Design review of a minibinder against a DUF7792 domain-containing protein

The starting design was a helical minibinder of 94 residues, seated on a largely acidic face of a DUF7792 domain-containing protein from Pentapetalae. All structures and binding outcomes here are predictions, with no affinity measurements behind them.

Target sequence: MTDIVKEILARPIQLADQVTKSADEAQSFKQDCLELKAKTEKLAGLLRQAARASNDLYERPTRRIIDDTEQVLDKALTLVIKCRASGIMKRMFTIIPAAAFRKISMQLENSIGDVSWLLRVSAPADDRDDEYLGLPPIAANEPILCLIWEQIAILYTGSLEDRSDAAASLVSLARDNDRYGKLIIEEGGVAPLLKLAKEGKMEGQENAARAVGLLGRDPESVEQIVNAGVCTVFAKILKEGHMKVQVVVAWAVSELAAHHPKCQDHFAQKQHNSISRQSSCV

Starting binder sequence: MTPREKLINRHKRRLANQAKGELAPNRARGSPQYFLDLIERIIEAAENPDIDYSKRKLRKYRKELDRYFKATENEFEKVSVIRLKPHIRKILRH

Computed backbone of the complex, before any changes:
């Protein structure tokens, strides 16, 4: 079995060790290099924690955050290697602006925050004292994406009440902008929404079905939604579910079927196999 | 202190801390004064010992958050509204 998360963590950890070693060999800016070393050692500790917890990490934000962290460590390494420069000629052509250390130091702090967030958001919500968890620093550039990551993580690890609230949040996003709906699908939101529709209480089932119906307005997404098992889950609700949930599911089925003739065949087959309830309705 | 009061106090602290974290000045434009005032009114309503009054005010302010969400083009403000609403909803449920 290949653990892609452990694989992508190997290089950032190696880079962090190289930064630490090169900072010890600094010939100029020694205090600045010691400060970068301290932050790099903290980051390396968090990266090793992530490697040990790799099976529990949400893959999409892990890939993005670790890629960003690797780039920061590359820049840190380049900077501290310049501080090893010796000889008159190399020092003349090795320009290190004073602002460079502040910039890399800030980027290292952001990476520490991002990896810390990743570890916290992937942990079970009910046994931590992180009620004050904000979005990660990478959210400054991608606020909606990071919000979607947070909501999807809650759908996987939260209580049924929290999962219902996360589904409602995804409904609001999908209604607001079709681009956000595409992001929700790309970041893996369909599977946990369908699981909530299957396992949840009435409110969670309504919110999940509503979210899936909105996502189904994108023709390219319907096949992914069908492959995730929407037909089986929704057919069972239409047969045995609470009437309030059935209304929302019927609407969601109409959205999926209206834009996708292949999908119409799937739901018509499922409806045929169920006892019809709409002999007098249109 | 009653179990309900403990729940309210917990979610009040979450509302205040989340609003601070989501409106950090380095990455977001400074919050419109209206949005900050709305957050403050939400906290004050959550603190009110009259549960019926508190819930009526929180329902009103939730509607104001929904209108703000639809009107704003600022993605950081959209994030803030989406993350605040579950906490209001939890207070209203208990």
């Amino acid at each position: 079995m290949t653990d892609i998360v452990k694989e992508i963590l190997a290089r950032p950890i190696q880079l962090a060790d190289q930064v630490t070693k090169s900072a010890d060999e600094a010939q100029s800016f020694k205090q600045d290099c010691l400060e970068l070393k301290a932050k790099t050692e903290k980051l390396a500790g968090l990266l090793r924690q992530a490697a040990r917890a790799s099976n529990d990490l949400y893959e999409r934000p892990t890939r993005r955050i670790i890629d960003d962290t690797e780039q920061v460590l590359d820049k840190a390494l380049t900077l501290v290697i310049k501080c090893r420069a010796s000889g008159i000629m190399k020092r003349m052509f090795t320009i290190i602006p004073a602002a460079a250390f502040r910039k890399i130091s800030m980027q290292l702090e952001n990476s520490i925050g991002d990896v810390s967030w990743l570890l916290r958001v992937s942990a079970p919500a009910d046994d931590r004292d992180d009620e004050y968890l904000g979005l990660p620093p990478i959210a400054a550039n991608e606020p909606i994406l990071c919000l979607i990551w947070e909501q999807i993580a809650i759908l996987y690890t939260g209580s049924l009440e929290d999962r219902s609230d996360a589904a409602a949040s995804l409904v609001s996003l999908a209604r607001d902008n079709d681009r956000y709906g595409k992001l929700i699908i790309e970041e893996g939101g369909v599977a946990p929404l369908l699981k909530l529709a299957k396992e949840g209480k009435m409110e969670g089932q309504e919110n999940a079905a509503r979210a899936v119906g909105l996502l189904g307005r994108d023709p390219e997404s319907v096949e992914q939604i069908v492959n995730a098992g929407v037909c089986t889950v929704f057919a069972k609700i239409l047969k045995e579910g609470h009437m309030k949930v059935q209304v929302v599911v019927a609407w969601a089925v109409s959205e999926l079927a209206a834009h996708h003739p292949k999908c119409q065949d799937h739901f018509a087959q499922k409806q045929h196999n169920s006892i019809s309830r709409q002999s007098s309705c249109v | 202190m009653t179990p309900r009061e403990k729940l309210i106090n917990r979610h009040k602290r979450r509302l205040a801390n989340q609003a601070k974290g989501e409106l950090a000045p380095n990455r977001a434009r400074g919050s419109p004064q209206y949005f900050l005032d709305l957050i403050e009114r939400i906290i004050e309503a959550a603190e009110n010992p009259d549960i019926d009054y508190s819930k009526r005010k929180l329902r009103k302010y939730r509607k104001e958050l929904d209108r703000y969400f639809k009107a704003t083009e600022n993605e950081f403000e959209k994030v803030s509204v989406i993350r605040l609403k579950p906490h209001i909803r939890k207070i209203l449920r208990h």

Binder helix 4 supplied most of the interface. Its F76, V79 and I82 covered a hydrophobic patch around target P143, I144 and L147, while its R89, K90 and R93 faced an acidic cluster of target E161, D162, D165 and E203. From helix 3, binder F69 rested against target S172 and D176, and from helix 1, binder R14 paired with E131 in a target loop.

Round 1. The replacement R83Y changed a helix 4 arginine that formed a salt bridge with target E150, lay against L147 and hydrogen-bonded to the backbone of L133. The modelled interaction got far weaker, and the starting design was retained. The variant could not be placed reliably on the target, so its contacts are unknown. A broad, rigid ring may not fit where the flexible arginine did.

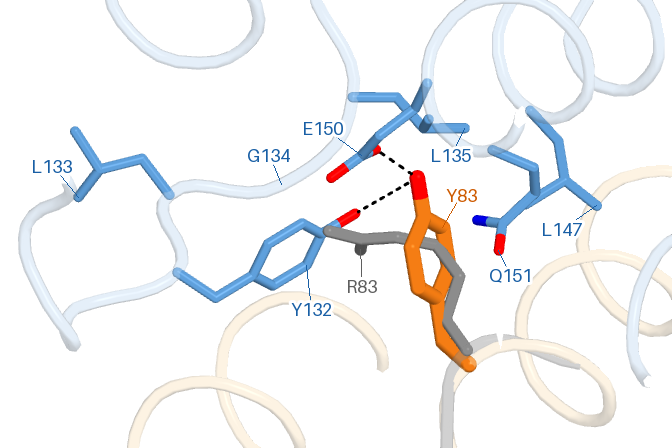
R83Y near target L133, L147 and E150, with the old side chain in gray, the new one in orange and target residues in blue. Only one of the repeated predictions is pictured each time, with dashes for its possible hydrogen bonds; only those that persist from model to model count as bonds in the text.

Round 2. N17R and R27K were made together in helix 1, where N17 grazed target Y132 and R27 had no lasting contact. The prediction hardly moved, and neither was kept. Neither new side chain engaged the target, which probably explains the indifference, although binder R89 stopped resting against target D165.

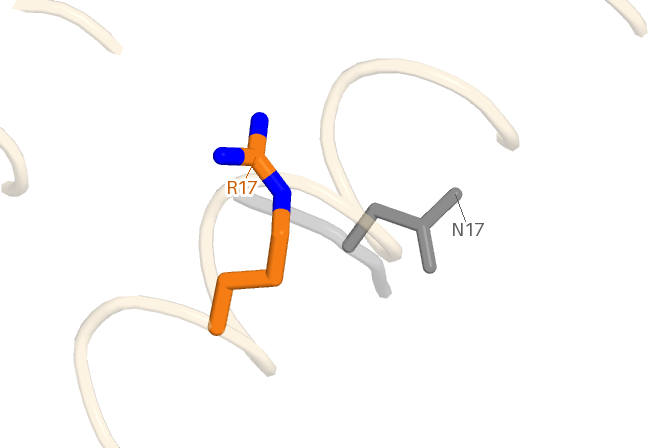
N17R, with the old binder overlaid on the new pose and no target residue near enough to draw.

Round 3. K78R exchanged the helix 4 lysine that paired with target D176 for arginine. It came out behind in the prediction and was dropped. The arginine kept the salt bridge and added a hydrogen bond to target Y180, but binder F69 lost its contact with target S172. The larger charged group may have disturbed neighbouring packing by more than the extra bond was worth.

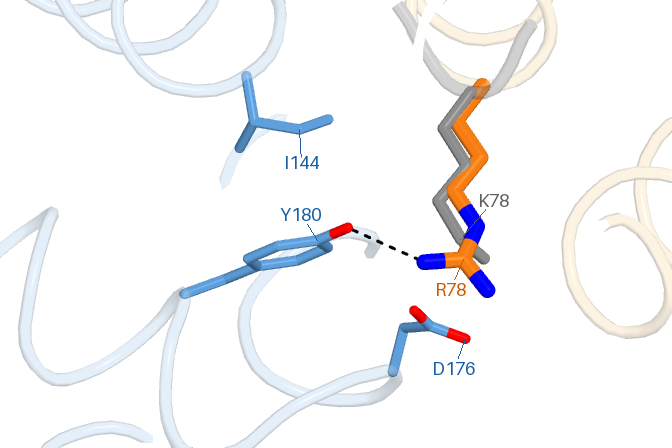
K78R with target I144, D176 and Y180.

Round 4. I82Y put tyrosine in place of the helix 4 isoleucine lying against target L147 and S169. This variant fell far behind in the prediction and was discarded. The ring also reached target S172 and L173, while binder F69 came off target S172 and binder P86 came off target D165. Tyrosine probably overfilled the site, touching more of the target at the expense of the surrounding fit.

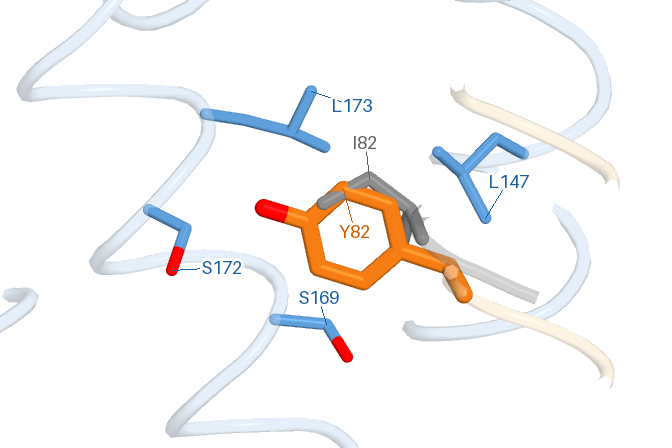
I82Y among target L147, S169, S172 and L173.

Round 5. Near the end of helix 4, R93Y replaced an arginine that formed salt bridges with target E161, D165 and E203. Predicted binding stayed about level, and the replacement was not adopted. Tyrosine found no stable partner, but the binder shifted and its R89 gained a salt bridge with target E161, which may have made up for the loss.

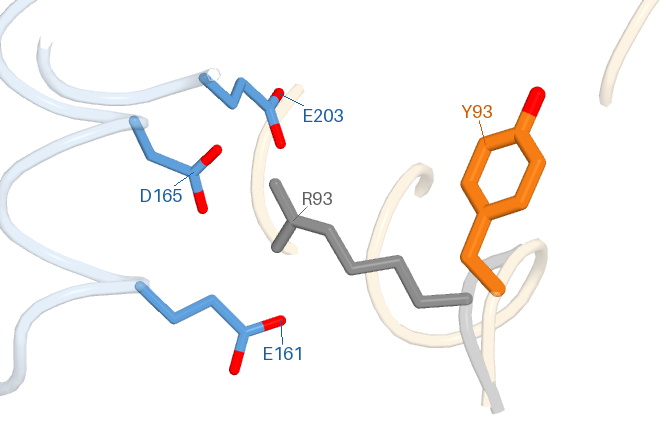
R93Y with target E161, D165 and E203.

Round 6. E75Q removed the charge from a helix 4 glutamate that paired with target R179, hydrogen-bonded to Y180 and touched I144. The modelled interaction was essentially unchanged, so glutamate stayed. Glutamine gave up both polar links and settled against target P143 and I144. Those links may have been worth little once the cost of drawing a charge out of water was paid.

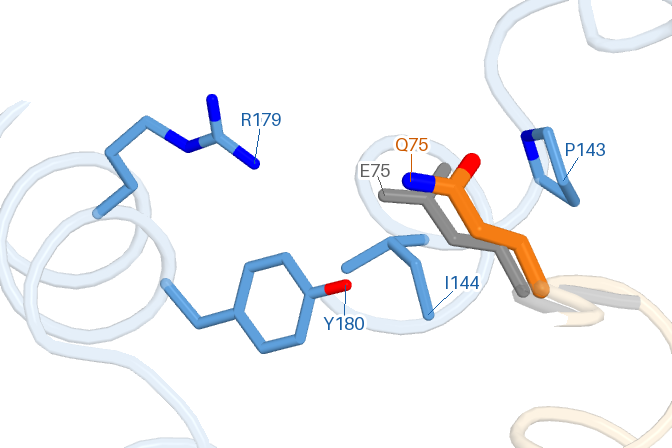
E75Q with target P143, I144, R179 and Y180.

Round 7. N17K in helix 1 was combined with D66E in helix 3. The asparagine had only brushed target Y132, and the aspartate had no regular partner on the target. The pair drew level with the starting design in the prediction and was set aside. Neither new residue held a contact, so the added positive charge apparently went unused.

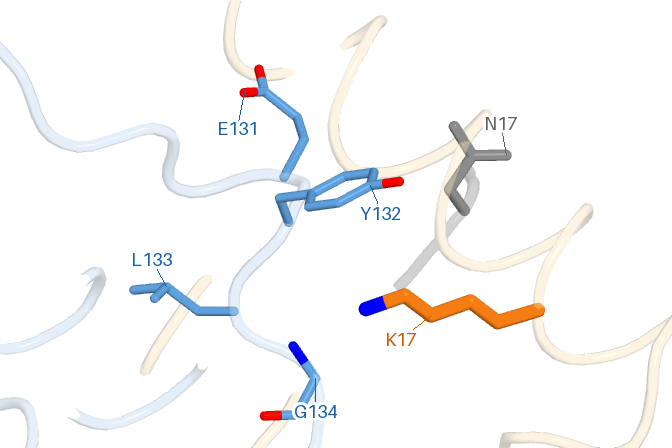
N17K near target E131, Y132 and L133, with the old binder overlaid on the new pose.

Round 8. E22D and R27I altered two helix 1 residues that made no sustained contact with the target. Computed binding was much the same, and neither was carried forward. Both new side chains also stayed clear, presumably leaving the interface insensitive to their length and charge.

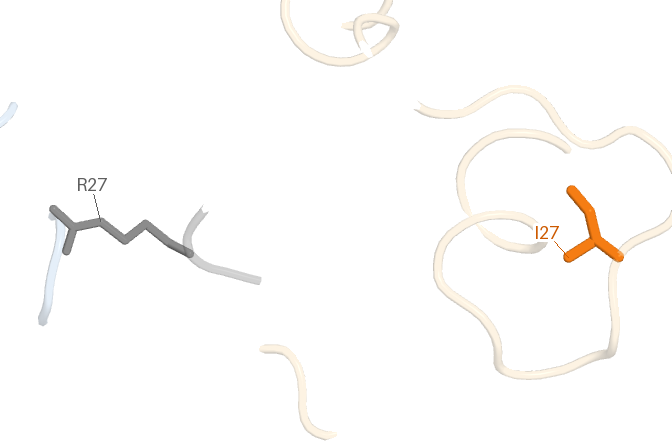
R27I, with the old binder superimposed on the new pose and no target residue within drawing range.

Round 9. R83S put a small serine in place of the helix 4 arginine that contacted target L133, L147 and E150. The modelled interaction held about steady, and the starting design remained the best design so far. Serine only skimmed target L147, without the salt bridge or backbone hydrogen bond. Set beside round 1, this suggests that tyrosine suffered from its bulk or shape more than from the loss of arginine's bonds.

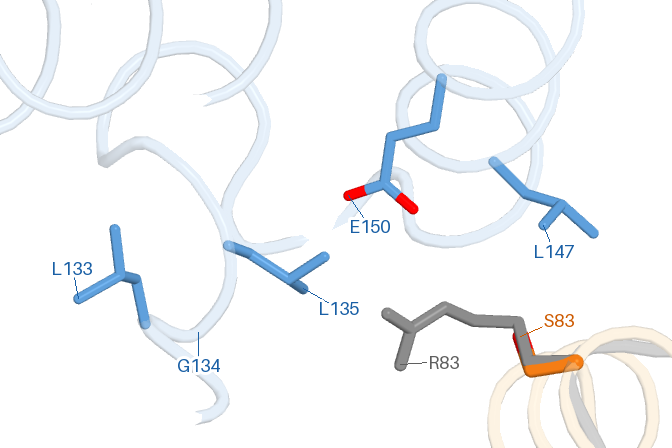
R83S with target L133, L147 and E150.

Round 10. R13K changed a helix 1 residue with no persistent target contact, and P86A changed a helix 4 proline that sat against target D165. Together they came out ahead in the prediction, and both were carried forward. Neither new residue held a contact, but the binder repositioned, bringing its L7 against target Y132, its K78 against target Y180 and its I82 against target S172. Proline interrupts a helix's backbone hydrogen bonding, so alanine may have let helix 4 seat better, although neither replacement was tested alone.

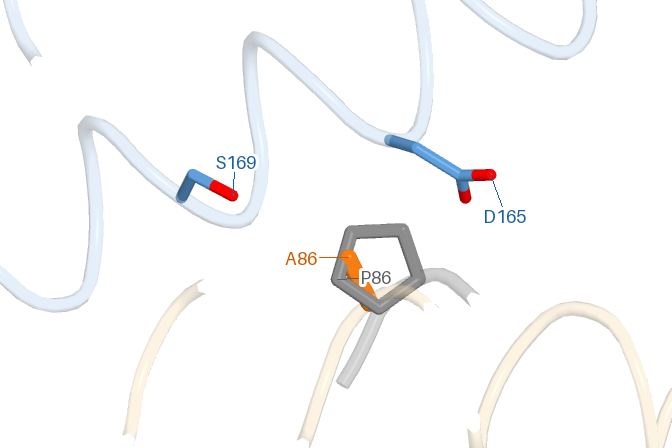
P86A with target D165 and S169.

Round 11. R93Y was tried on this new background, where the arginine still paired with target E161, D165 and E203. The modelled interaction got weaker, and arginine was retained. Tyrosine made only glancing contact with target E203, and binder L7 left target Y132. Unlike in round 5, binder R89 gained no bridge to target E161, so the lost charge may have gone uncompensated.

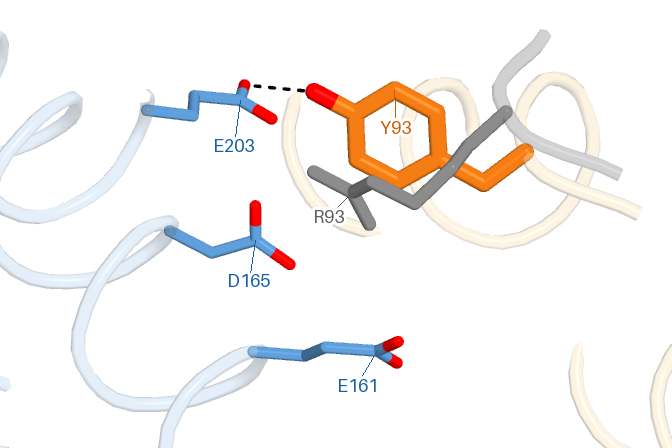
R93Y beside target E161, D165 and E203.

Round 12. L7I changed the helix 1 leucine resting on target Y132, and I82M changed the helix 4 isoleucine now nestled among target L147, S169, S172 and L173. The prediction put the pair behind the best design so far, and both were dropped. Methionine kept the same neighbours, but binder I7 merely grazed target E131, and binder F69 lost target S172. Poorer shape matching at either position could account for the result.

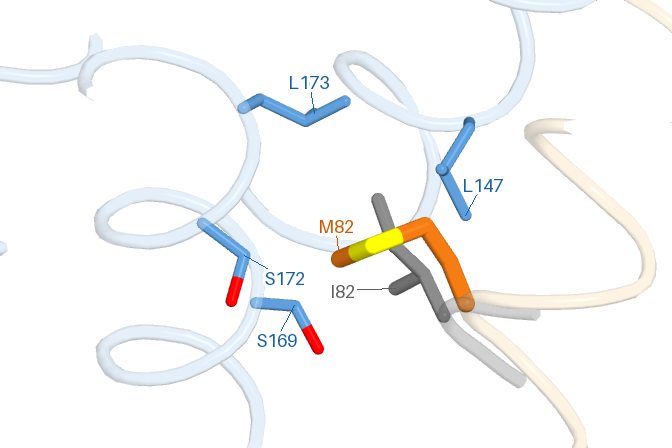
I82M among target L147, S169, S172 and L173.

Round 13. F76N and R89K both fell in helix 4, where the phenylalanine lay on target L135 and P143 and the arginine paired with target D165. The modelled interaction weakened, and neither was kept. Asparagine touched only target P143, while lysine bridged to target D165 and E203 as binder R93 lost its own bridge to E203. Reduced hydrophobic cover is a plausible cause, but the rearranged salt bridges cannot be excluded.

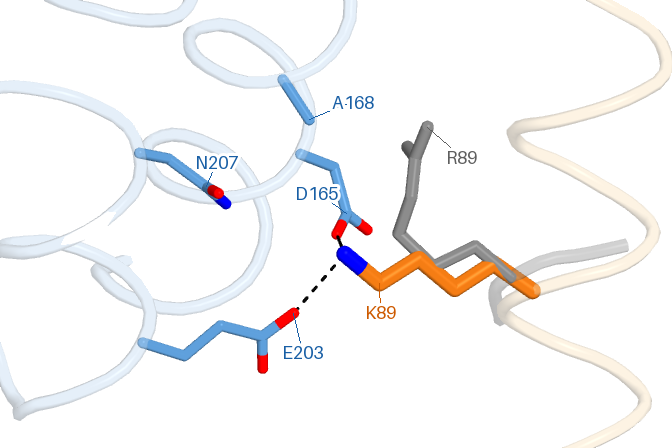
R89K with target D165, A168, E203 and N207.

Round 14. P3A replaced a proline at the start of helix 1 that leaned on target D130. It made no appreciable difference to the prediction and was not taken up. Alanine lost the contact, which was probably peripheral. Proline is also well tolerated in a helix's first turn, so there may have been little strain to relieve.

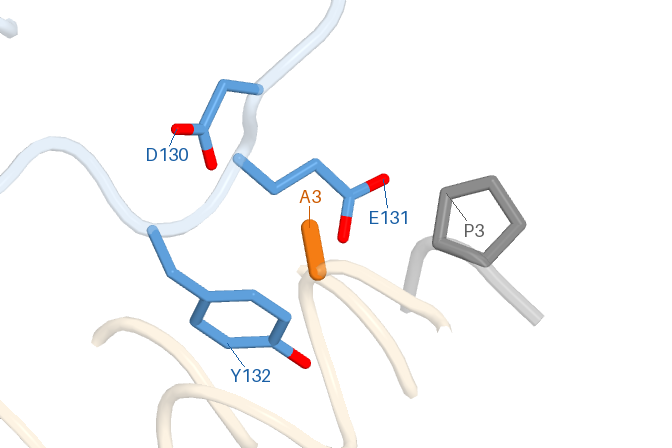
P3A with target D130, E131 and Y132.

Round 15. S31A changed a binder loop serine that had no consistent contact with the target. The modelled interaction got stronger, making this the best design so far. Alanine made no stable contact either, but binder K13 gained a salt bridge with target D130 and binder R14 a hydrogen bond to the backbone of target A125, while the packing gained in round 10 was lost. The loop may have adjusted how helix 1 was presented, though no direct contact explains the gain.

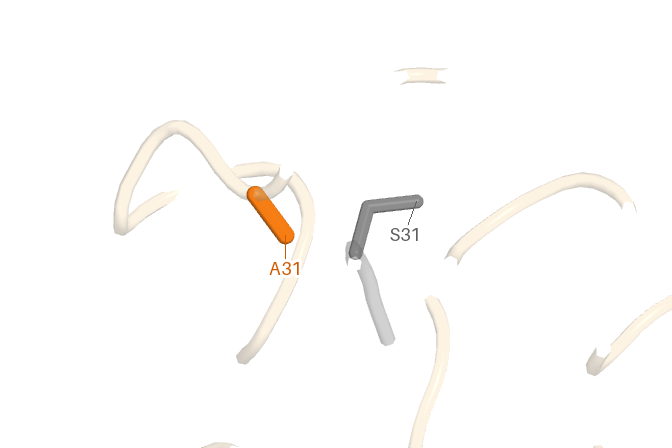
S31A, with the old binder overlaid on the new pose and no target residue close enough to show.

Round 16. N17K and Q18F changed adjacent helix 1 residues. By now the asparagine hydrogen-bonded to the backbone of target D130 and touched E131, while the glutamine bonded to the backbone of target L133 and touched Y132. The variant came out behind in the prediction and was discarded. Phenylalanine stayed on target Y132 and lysine scarcely reached target D130, but both backbone bonds vanished, as did the contacts gained in round 15. Losing the amides probably loosened the hold on the target loop, although their separate contributions are unknown.

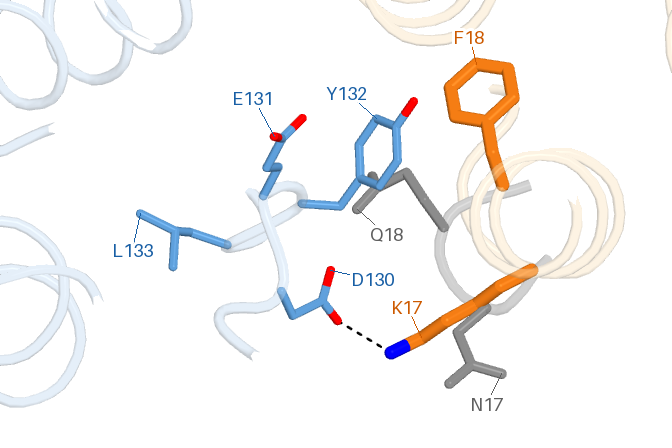
N17K and Q18F with target D130, E131, Y132 and L133.

The best design overall came from round 15 and carried R13K, S31A and P86A. It finished ahead of the starting design in the prediction, with a confidently modelled interface.

Final binder sequence: MTPREKLINRHKKRLANQAKGELAPNRARGAPQYFLDLIERIIEAAENPDIDYSKRKLRKYRKELDRYFKATENEFEKVSVIRLKAHIRKILRH

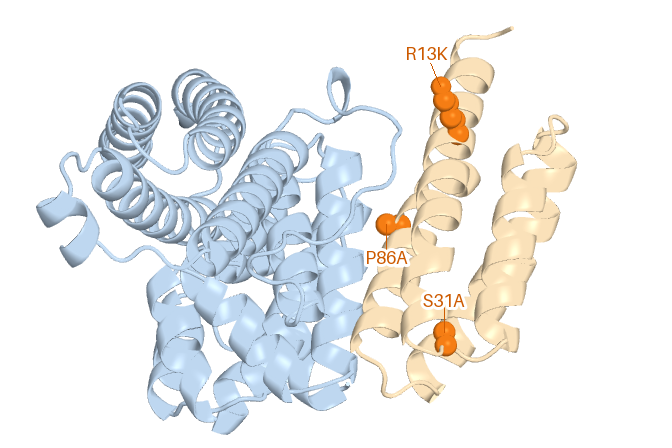
The final complex, with the target in pale blue, the binder in pale orange and the side chains from R13K, S31A and P86A as orange spheres.

For this target, the predictions favored a helix laying hydrophobic binder residues F76, V79 and I82 across the patch around target P143, I144 and L147, with binder F69 alongside. Around that core they favored lysine at binder position 78 for target D176, and basic residues at 89, 90 and 93 facing the acidic cluster. On helix 1, the preferred design met the target loop with basic K13 and R14 and the amides of N17 and Q18. Alanine was favored at binder position 31 and, in company with K13, at 86, while the salt bridges from 75 and 83 appeared individually dispensable. The predictions argued most strongly against tyrosine at binder positions 82 and 83, and also against arginine at 78 and, once the pose had changed, tyrosine at 93.